Researcher: The target is a bacterial Fur family ferric uptake transcriptional regulator.

Target sequence: MEQEVFKDMLRKKGLKVTNQRMLVLELMAERPGEHLTAEEIYDLARQSCPEIGLATIYRTVQVLVDLSVIDKVSFDDGFARYELGGFNRESGHHHHHAICSRCQKVFSFKGDLLDTLEQALLDTEGFMVTDHEVKLHGYCRECREKMEEDQDGK

Starting binder: GFDFLRGFNERQLEQFSQAFHEAQVARYEREVRARLRAEGRDPEKYLDSDDAYPDEFAAFNRFLDGFHRYVQRLIRELRAQ

Folding the sequences together gives this model.
């Protein structure tokens, strides 16, 4: 899932392969599972490209989000973050997120079951789903186990 | 000015900075798209172009970079306390 994959994806979406677009994609690919803010991407990008501007970063991520090359994740903590999308998957599929209410750890997951639900709604109710977002709140394994230990120890 | 930011903690500064930059970029993009349409040019062709108006974009970049540096200075001052 390297440079040639990113170049092909950009070309298929009708975008020029530019240094700033590749830099952003490569930075995110080097940090799997991380959800970076635009300012974090900017600070990292400047290490390789000191002249890059912050507006260029925001504009770059906006274009990449609009074309579903990367995902924008909005958490309840007030920060918008970005991660690589599932560009190796069929167009239109989104990563979904589960957020631990205790430690705020974020897990990404694939939402294939929602496609089935959307078709069922169309078939049974005539409701055509054009978009969805799934964000789950709960407890990660570590926090859930700690909470169970605390209650048992009382 | 932005003097009110001196009362913010580090997390508040980061949150405000992100919201401010997003709002400014969104406004800039709306204005550029409207200007292109008024000139009879297709805004969608500039998805491949970094600068429909290069001098204006460069000035906009300098403005946002200046604000970013100001916020980072405030954060550094807080960390030094």
């Amino acid at each position: 899932m390297e440079q040639e994959v990113f170049k092909d994806m950009l070309r298929k979406k009708g975008l020029k392969v530019t240094n700033q677009r590749m830099l952003v994609l490569e930075l995110m690919a080097e940090r799997p599972g991380e959800h970076l803010t635009a300012e974090e991407i900017y600070d990292l990008a400047r290490q390789s490209c000191p002249e890059i501007g912050l507006a260029t970063i925001y504009r770059t991520v906006q274009v990449l989000v609009d074309l579903s090359v990367i995902d924008k994740v909005s958490f309840d903590d007030g920060f918008a973050r970005y991660e690589l999308g599932g560009f190796n998957r069929e167009s239109g599929h989104h990563h979904h997120h589960a957020i631990c209410s205790r430690c705020q750890k974020v897990f990404s997951f694939k939402g294939d079951l929602l496609d089935t639900l959307e078709q069922a709604l169309l078939d049974t109710e005539g409701f055509m789903v054009t978009d969805h977002e799934v964000k789950l709140h709960g407890y990660c394994r570590e926090c859930r186990e700690k909470m169970e230990e605390d209650q048992d120890g009382k | 000015g932005f003097d009110f930011l001196r009362g913010f903690n580090e997390r508040q500064l980061e949150q405000f900075s992100q919201a401010f930059h997003e709002a400014q970029v969104a406004r800039y993009e709306r204005e550029v798209r409207a200007r292109l349409r008024a000139e009879g040019r297709d805004p969608e062709k500039y998805l491949d172009s970094d600068d429909a108006y290069p001098d204006e974009f460069a000035a906009f970049n300098r403005f946002l970079d200046g604000f970013h540096r100001y916020v980072q200075r405030l954060i550094r001052e807080l960390r030094a306390q």

Modeller: Every structure and outcome here comes from computational prediction, with nothing measured in an assay.

Researcher: The first round is E14R, in the binder's second helix, where Glu14 rests against target Phe79. Is binding diminished?

Modeller: No, it is predicted to be about the same. Arg14 keeps that contact and adds a salt bridge to target Glu39, to no evident benefit. The starting design stays.

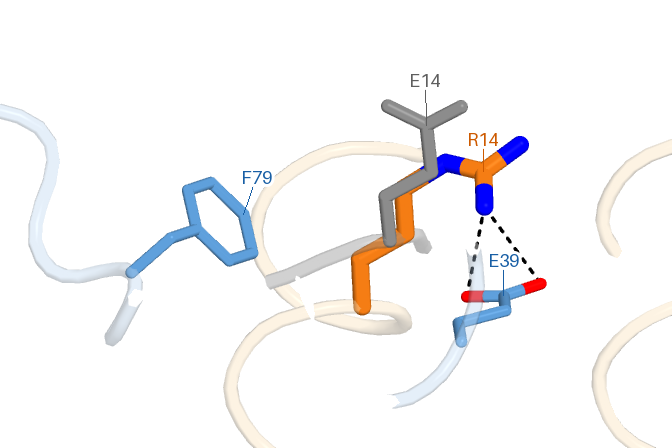
E14R beside target Glu39 and Phe79, with the old side chain gray, the new one orange and target residues blue. In every panel, a dashed line is a polar contact in that particular model; a bond that most other predictions lack is treated as absent in the text.

Researcher: Binder Asp65, in the fourth helix, hydrogen-bonds to the backbone of target Leu54. Does D65Q tighten or loosen binding?

Modeller: Loosens it, by the look of the prediction. Gln65 only brushes the target, suggesting that the short carboxylate suits this backbone better. We keep aspartate.

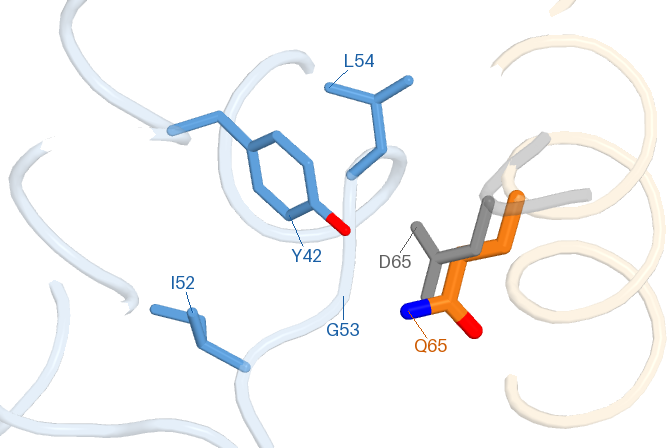
D65Q with target Tyr42, Ile52, Gly53 and Leu54.

Researcher: Nearby, binder Leu64 lies against target Ala55. What would you expect from L64R?

Modeller: Expect much weaker binding, with no reliable placement of the binder. A charge probably sits badly on this nonpolar patch, so leucine stays.

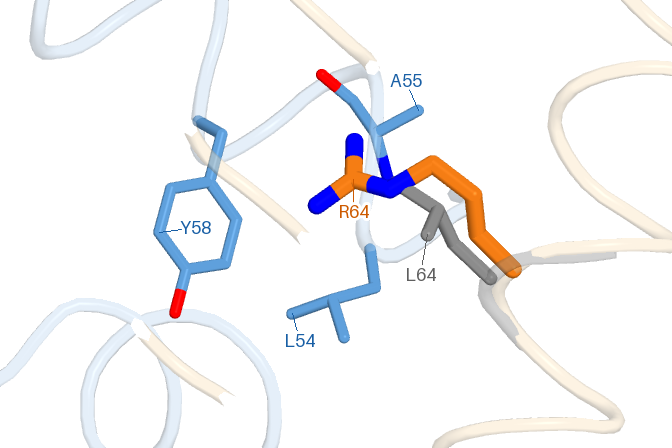
L64R with target Leu54, Ala55 and Tyr58.

Researcher: Next is R11Y+S17Y+Q18W+D48E. Binder Arg11 and Gln18 flank target Phe79 and hydrogen-bond to nearby backbone, Ser17 bonds to target Glu39, and Asp48 pairs with target Arg21. Is binding diminished?

Modeller: Yes, sharply in the prediction, and the arrangement becomes uncertain. Bulky aromatics may disrupt those polar contacts, though no single mutation can be blamed. None is kept.

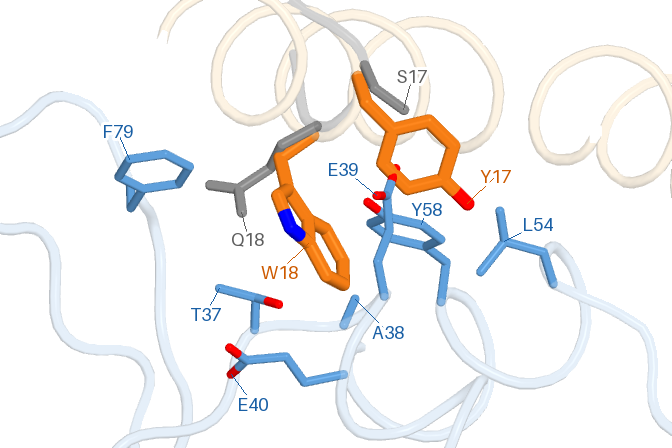
Q18W and S17Y, laid onto the earlier pose, near target Glu39, Tyr58 and Phe79.

Researcher: Binder Gln15 touches target Phe79 and hydrogen-bonds to the backbone of target Asp77. Tighter or looser with Q15D?

Modeller: Looser, as modelled. Asp15 loses the bond and hardly reaches Phe79. A short, negative side chain probably suits this acidic loop poorly, so glutamine stays.

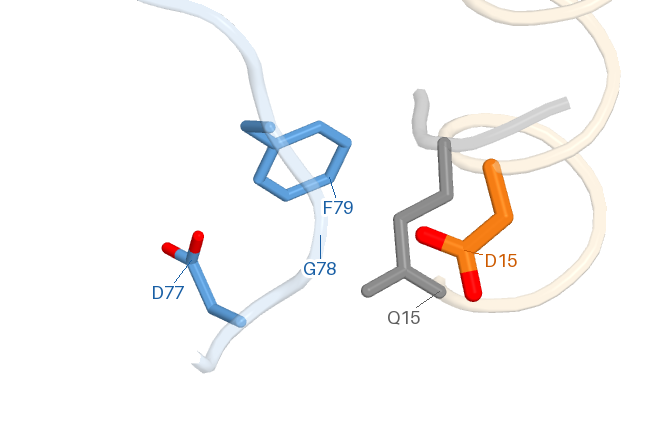
Q15D with target Asp77, Gly78 and Phe79.

Researcher: Binder Phe16, in the second helix, makes no consistent target contact. What about F16Y?

Modeller: Expect stronger binding, probably. Tyr16 makes none either, but binder Leu64 gains contact with target Leu54, and binder His68 bonds to target Glu39. Any effect seems indirect. This becomes the best design so far.

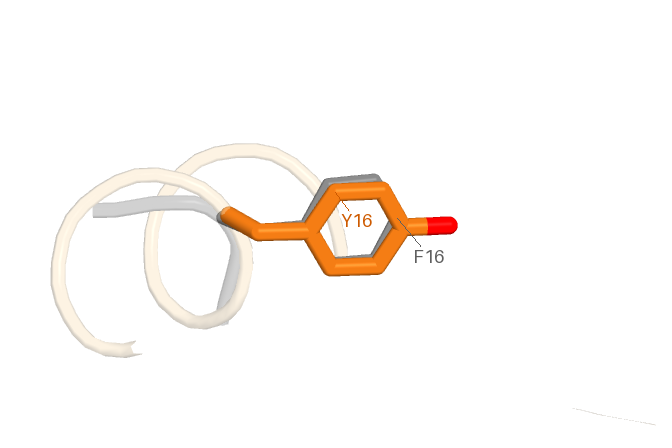
F16Y, with no target residue close enough to draw.

Researcher: Binder Leu64 now meets target Leu54 and Ala55. Does L64F diminish binding?

Modeller: Yes, predicted binding falls. Phe64 also reaches target Tyr58, but binder Asn61 loses backbone hydrogen bonds to target Leu54 and Thr56. The ring may displace its neighbours in this design, so we keep leucine.

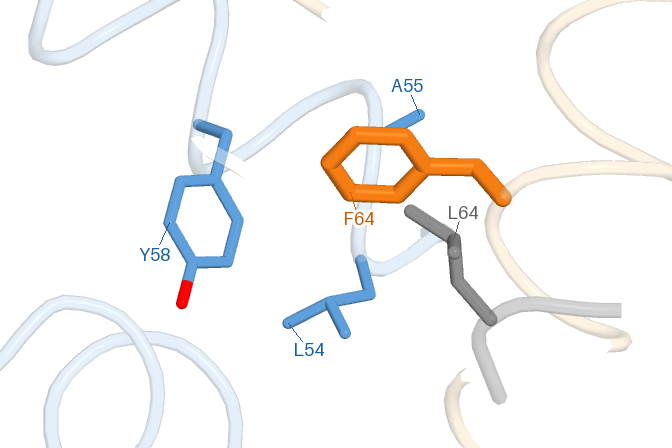
L64F with target Leu54, Ala55 and Tyr58.

Researcher: Binder Phe57, in the fourth helix, covers target Ala55 and Arg59. Does F57G tighten or loosen binding?

Modeller: The prediction is far looser. Gly57 scarcely touches Arg59, and binder Asn61 loses those same bonds. Glycine removes the packing surface and may destabilize the helix. It is dropped.

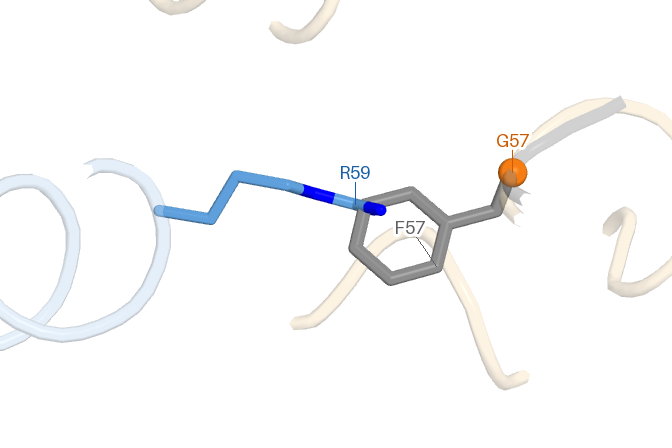
F57G near target Arg59, with the old binder laid onto the new pose.

Researcher: Now E22I+L47E+D48E+F60V. Binder Glu22 touches target Tyr58, Leu47 grazes target Arg59, Asp48 pairs with target Arg21, and Phe60 meets target Ala55. What would you expect?

Modeller: Weaker binding, likely. Ile22 still meets Tyr58 and Glu47 finds target Lys16, but Glu48 loses the salt bridge and Val60 hardly reaches Ala55. Those losses may outweigh the gain, and the set is discarded.

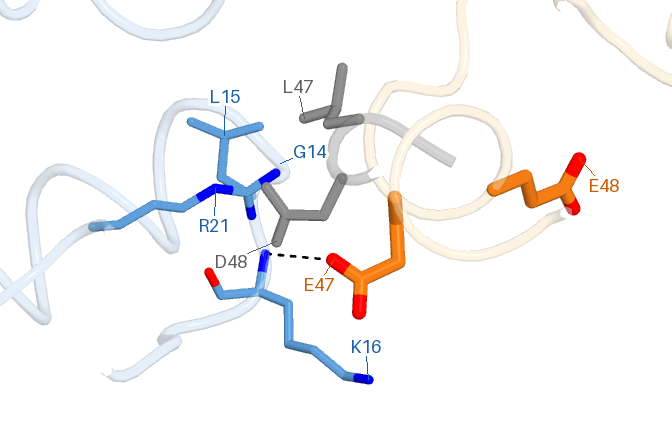
L47E and D48E near target Leu15, Lys16 and Arg21, with the old binder laid onto the new pose.

Researcher: In E29K+L64F, binder Glu29 starts out salt-bridged to target Arg59, and Leu64 against target Leu54 and Ala55. Is binding diminished?

Modeller: Yes, greatly in the prediction, with no dependable docking. Lysine facing arginine may add repulsion to the cost of L64F. Neither is kept.

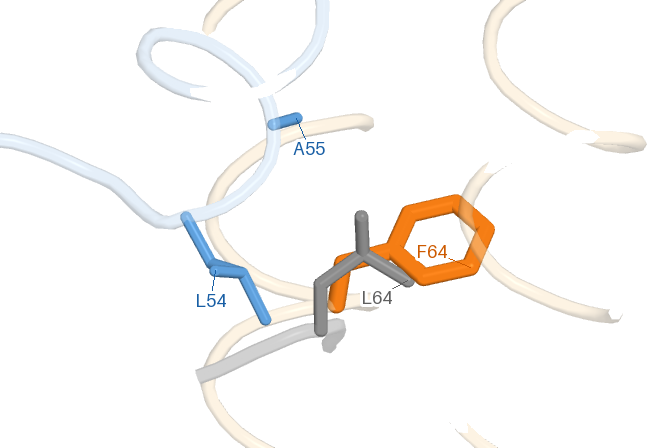
L64F with target Leu54 and Ala55.

Researcher: Binder Gln18 touches target Phe79 and Ala80, bonding to the latter's backbone, while binder His21 lies against target Leu54 and Tyr58. Tighter or looser with Q18M+H21M?

Modeller: Looser, going by the prediction. The methionines preserve the packing, but position 18 loses its hydrogen bonding, so greasy contact alone seems insufficient. Both original residues stay.

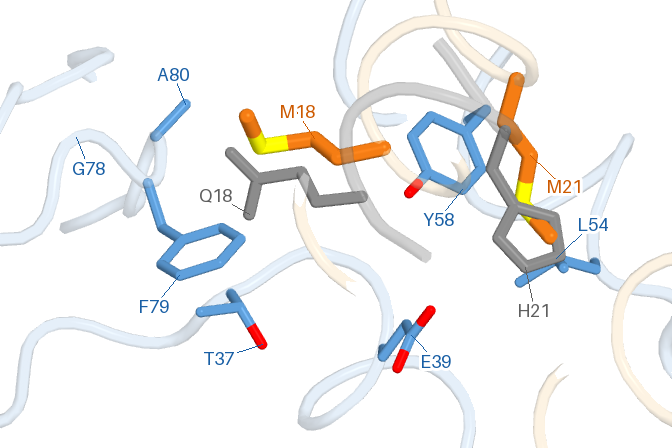
Q18M and H21M with target Leu54, Tyr58, Phe79 and Ala80.

Researcher: What about E29K+D48Y+F60L+L64F? Binder Glu29 and Asp48 pair with target Arg59 and Arg21 respectively, Phe60 touches target Ala55, and Leu64 touches target Leu54 and Ala55.

Modeller: Expect stronger binding, probably. From its loop, Tyr48 settles against target Leu15, Val63 and Leu67, its backbone bonding to Arg21. Lys29 only skims Arg59, which binder Asp50 now pairs with. Leu60 keeps Ala55, and Phe64 adds target Tyr58.

E29K+L64F fared badly without the other two, so context matters. Tyr48 may supply a hydrophobic anchor and Leu60 may make room for Phe64, but neither is isolated. All four enter the best design so far.

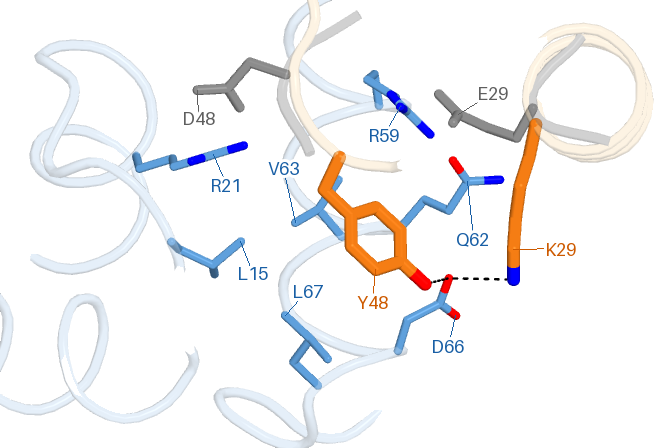
D48Y and E29K near target Leu15, Arg21, Arg59, Val63 and Leu67, with the old binder laid onto the new pose.

Researcher: Binder Lys29 skims target Arg59 and Gln62, and Leu60 sits on target Ala55. Does K29I+L60A diminish binding?

Modeller: Yes, heavily, as computed. Ile29 and Ala60 make only glancing contacts, and binder Phe64 loses target Tyr58. Alanine may be too small to support this patch, though Ile29 could share the blame. Both are dropped.

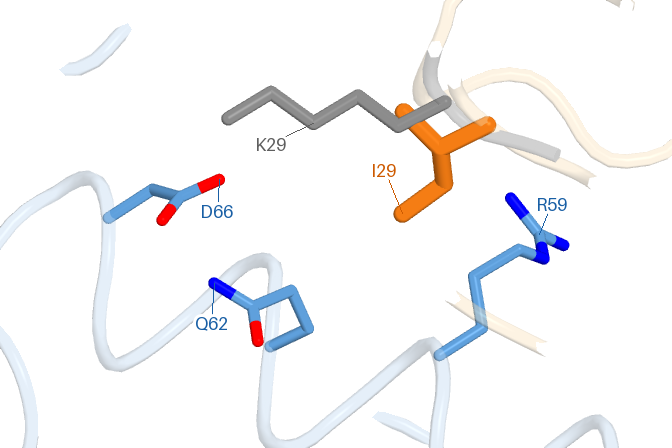
K29I with target Arg59, Gln62 and Asp66.

Researcher: Binder Glu14 touches target Phe79, while Pro43, in the third helix, has no regular target contact. Tighter or looser with E14R+P43V?

Modeller: Tighter, by the look of the prediction. Arg14 pairs with target Glu39, which binder Ser17 releases, and Val43 makes no lasting contact. E14R alone was neutral earlier, so the contacts leave the gain unexplained. This is now the best design so far.

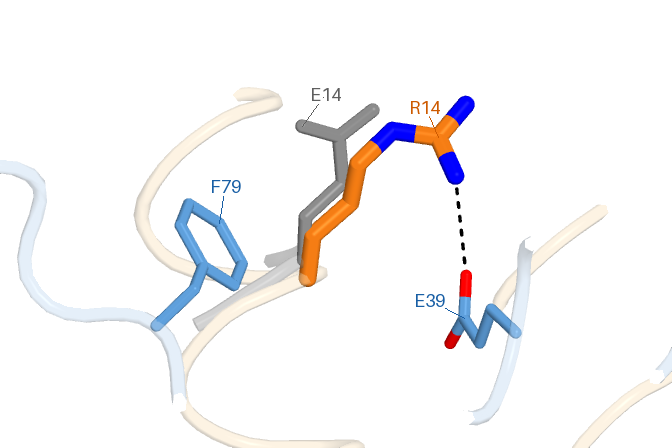
E14R with target Glu39 and Phe79.

Researcher: Binder Val25, in the second helix, nestles against target Tyr58 and Gln62. What would you expect from V25Q?

Modeller: Much weaker binding, likely. Gln25 bonds to the backbone of target Ala55, but binder Gln18 loses target Ala80 and binder Glu22 loses target Tyr82. The longer, polar side chain may shift the helix. Valine stays.

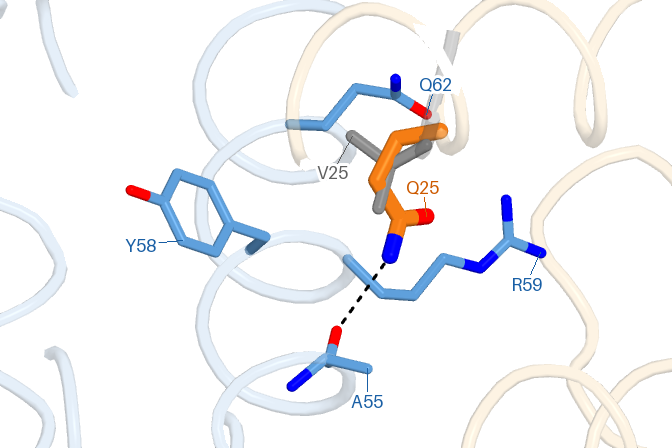
V25Q with target Ala55, Tyr58, Arg59 and Gln62.

Researcher: Binder Glu22 touches target Tyr58, pairs with Lys72 and bonds to Tyr82, while binder Ser49 grazes target Arg59. Is binding diminished with E22Y+S49Y?

Modeller: Yes, the predicted loss is large. Tyr49 engages target Arg59 and Gln62, but Tyr22 gives up glutamate's polar contacts, and binder Arg14 loses its salt bridge. Those losses plausibly dominate, and neither mutation is kept.

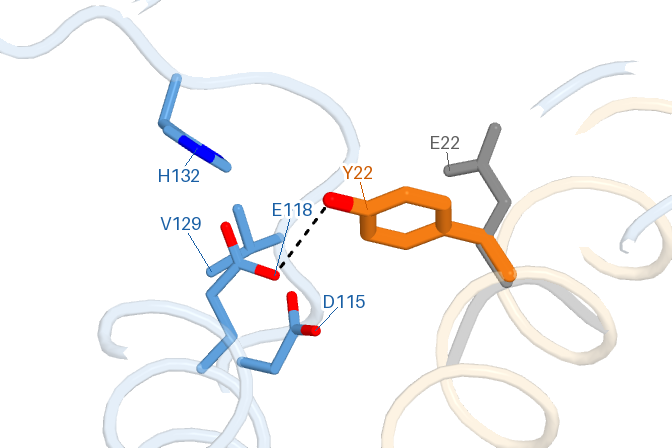
E22Y near target Asp115, Glu118, Val129 and His132, with the old binder laid onto the new pose.

Researcher: Binder Phe57 now spans target Ala55, Thr56 and Arg59. Does F57V tighten or loosen binding?

Modeller: Loosens it, as modelled. Val57 only brushes Arg59. Like glycine, valine seems too small to replace the ring, which stays.

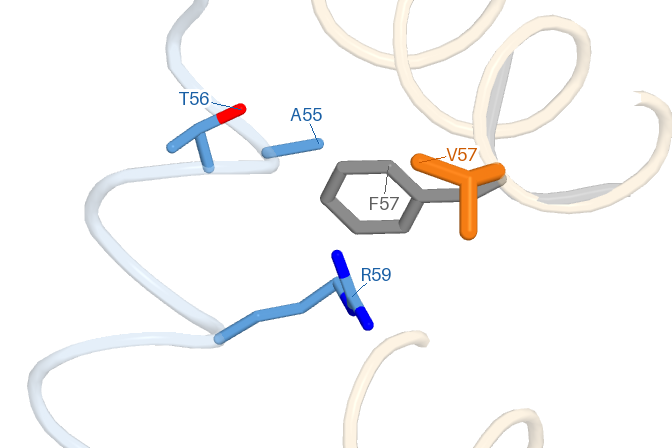
F57V with target Ala55, Thr56 and Arg59.

Researcher: What would you expect from Q18N+L47D+D50F+L60V? Binder Gln18 touches target Phe79 and Ala80, Leu47's backbone and Asp50 hold target Arg59, and Leu60 meets target Ala55.

Modeller: Expect far weaker binding, with no trustworthy placement. Removing the salt bridge while shortening packing side chains may be too much, but the effects cannot be separated. The set is discarded.

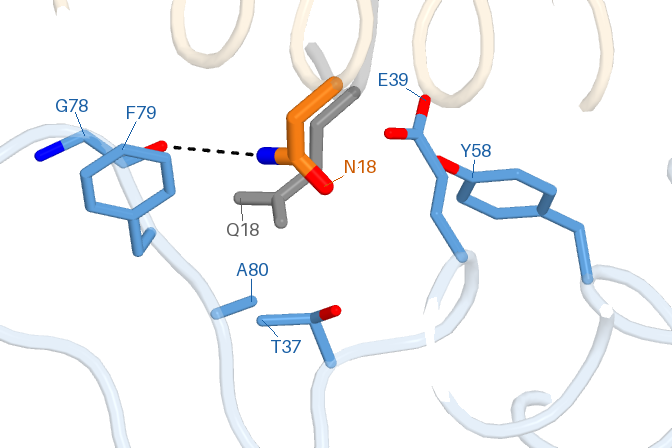
Q18N with target Glu39, Tyr58, Phe79 and Ala80.

Researcher: Which design is best overall?

Modeller: The one carrying E14R+F16Y+E29K+P43V+D48Y+F60L+L64F. It is predicted to bind far better than the start, with a confidently modelled interface.

Final binder: GFDFLRGFNERQLRQYSQAFHEAQVARYKREVRARLRAEGRDVEKYLYSDDAYPDEFAALNRFFDGFHRYVQRLIRELRAQ

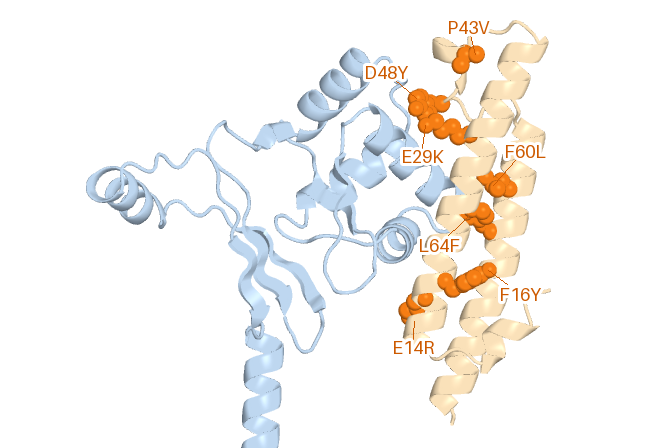
The final complex, with the target pale blue, the binder pale orange and side chains that differ from the start as orange spheres.

Researcher: What does this target want from a binder?

Modeller: The predictions favor nonpolar coverage of target Leu54, Ala55, Tyr58 and Arg59, using an aromatic ring at binder position 57, compact Val25, and Leu60 with Phe64, while binder Asn61 hydrogen-bonds to the adjoining backbone. Binder Tyr48 covers a second patch at target Leu15, Val63 and Leu67, though its benefit appears only in combination.

Around these, the favored design has long polar side chains at binder positions 11, 14, 15 and 18 surrounding target Phe79, and keeps binder Asp65. Its charges are complementary: binder Arg14, Glu22, Lys29 and Asp50 pair with target Glu39, Lys72, Asp66 and Arg59, respectively.

The predictions argue against arginine at binder position 64, aspartate at 15, glutamine at 25 or 65, and small residues at 57 or, less certainly, 60. They also caution against judging a side chain by its own new contacts, since Phe64 is favored only when other positions change with it.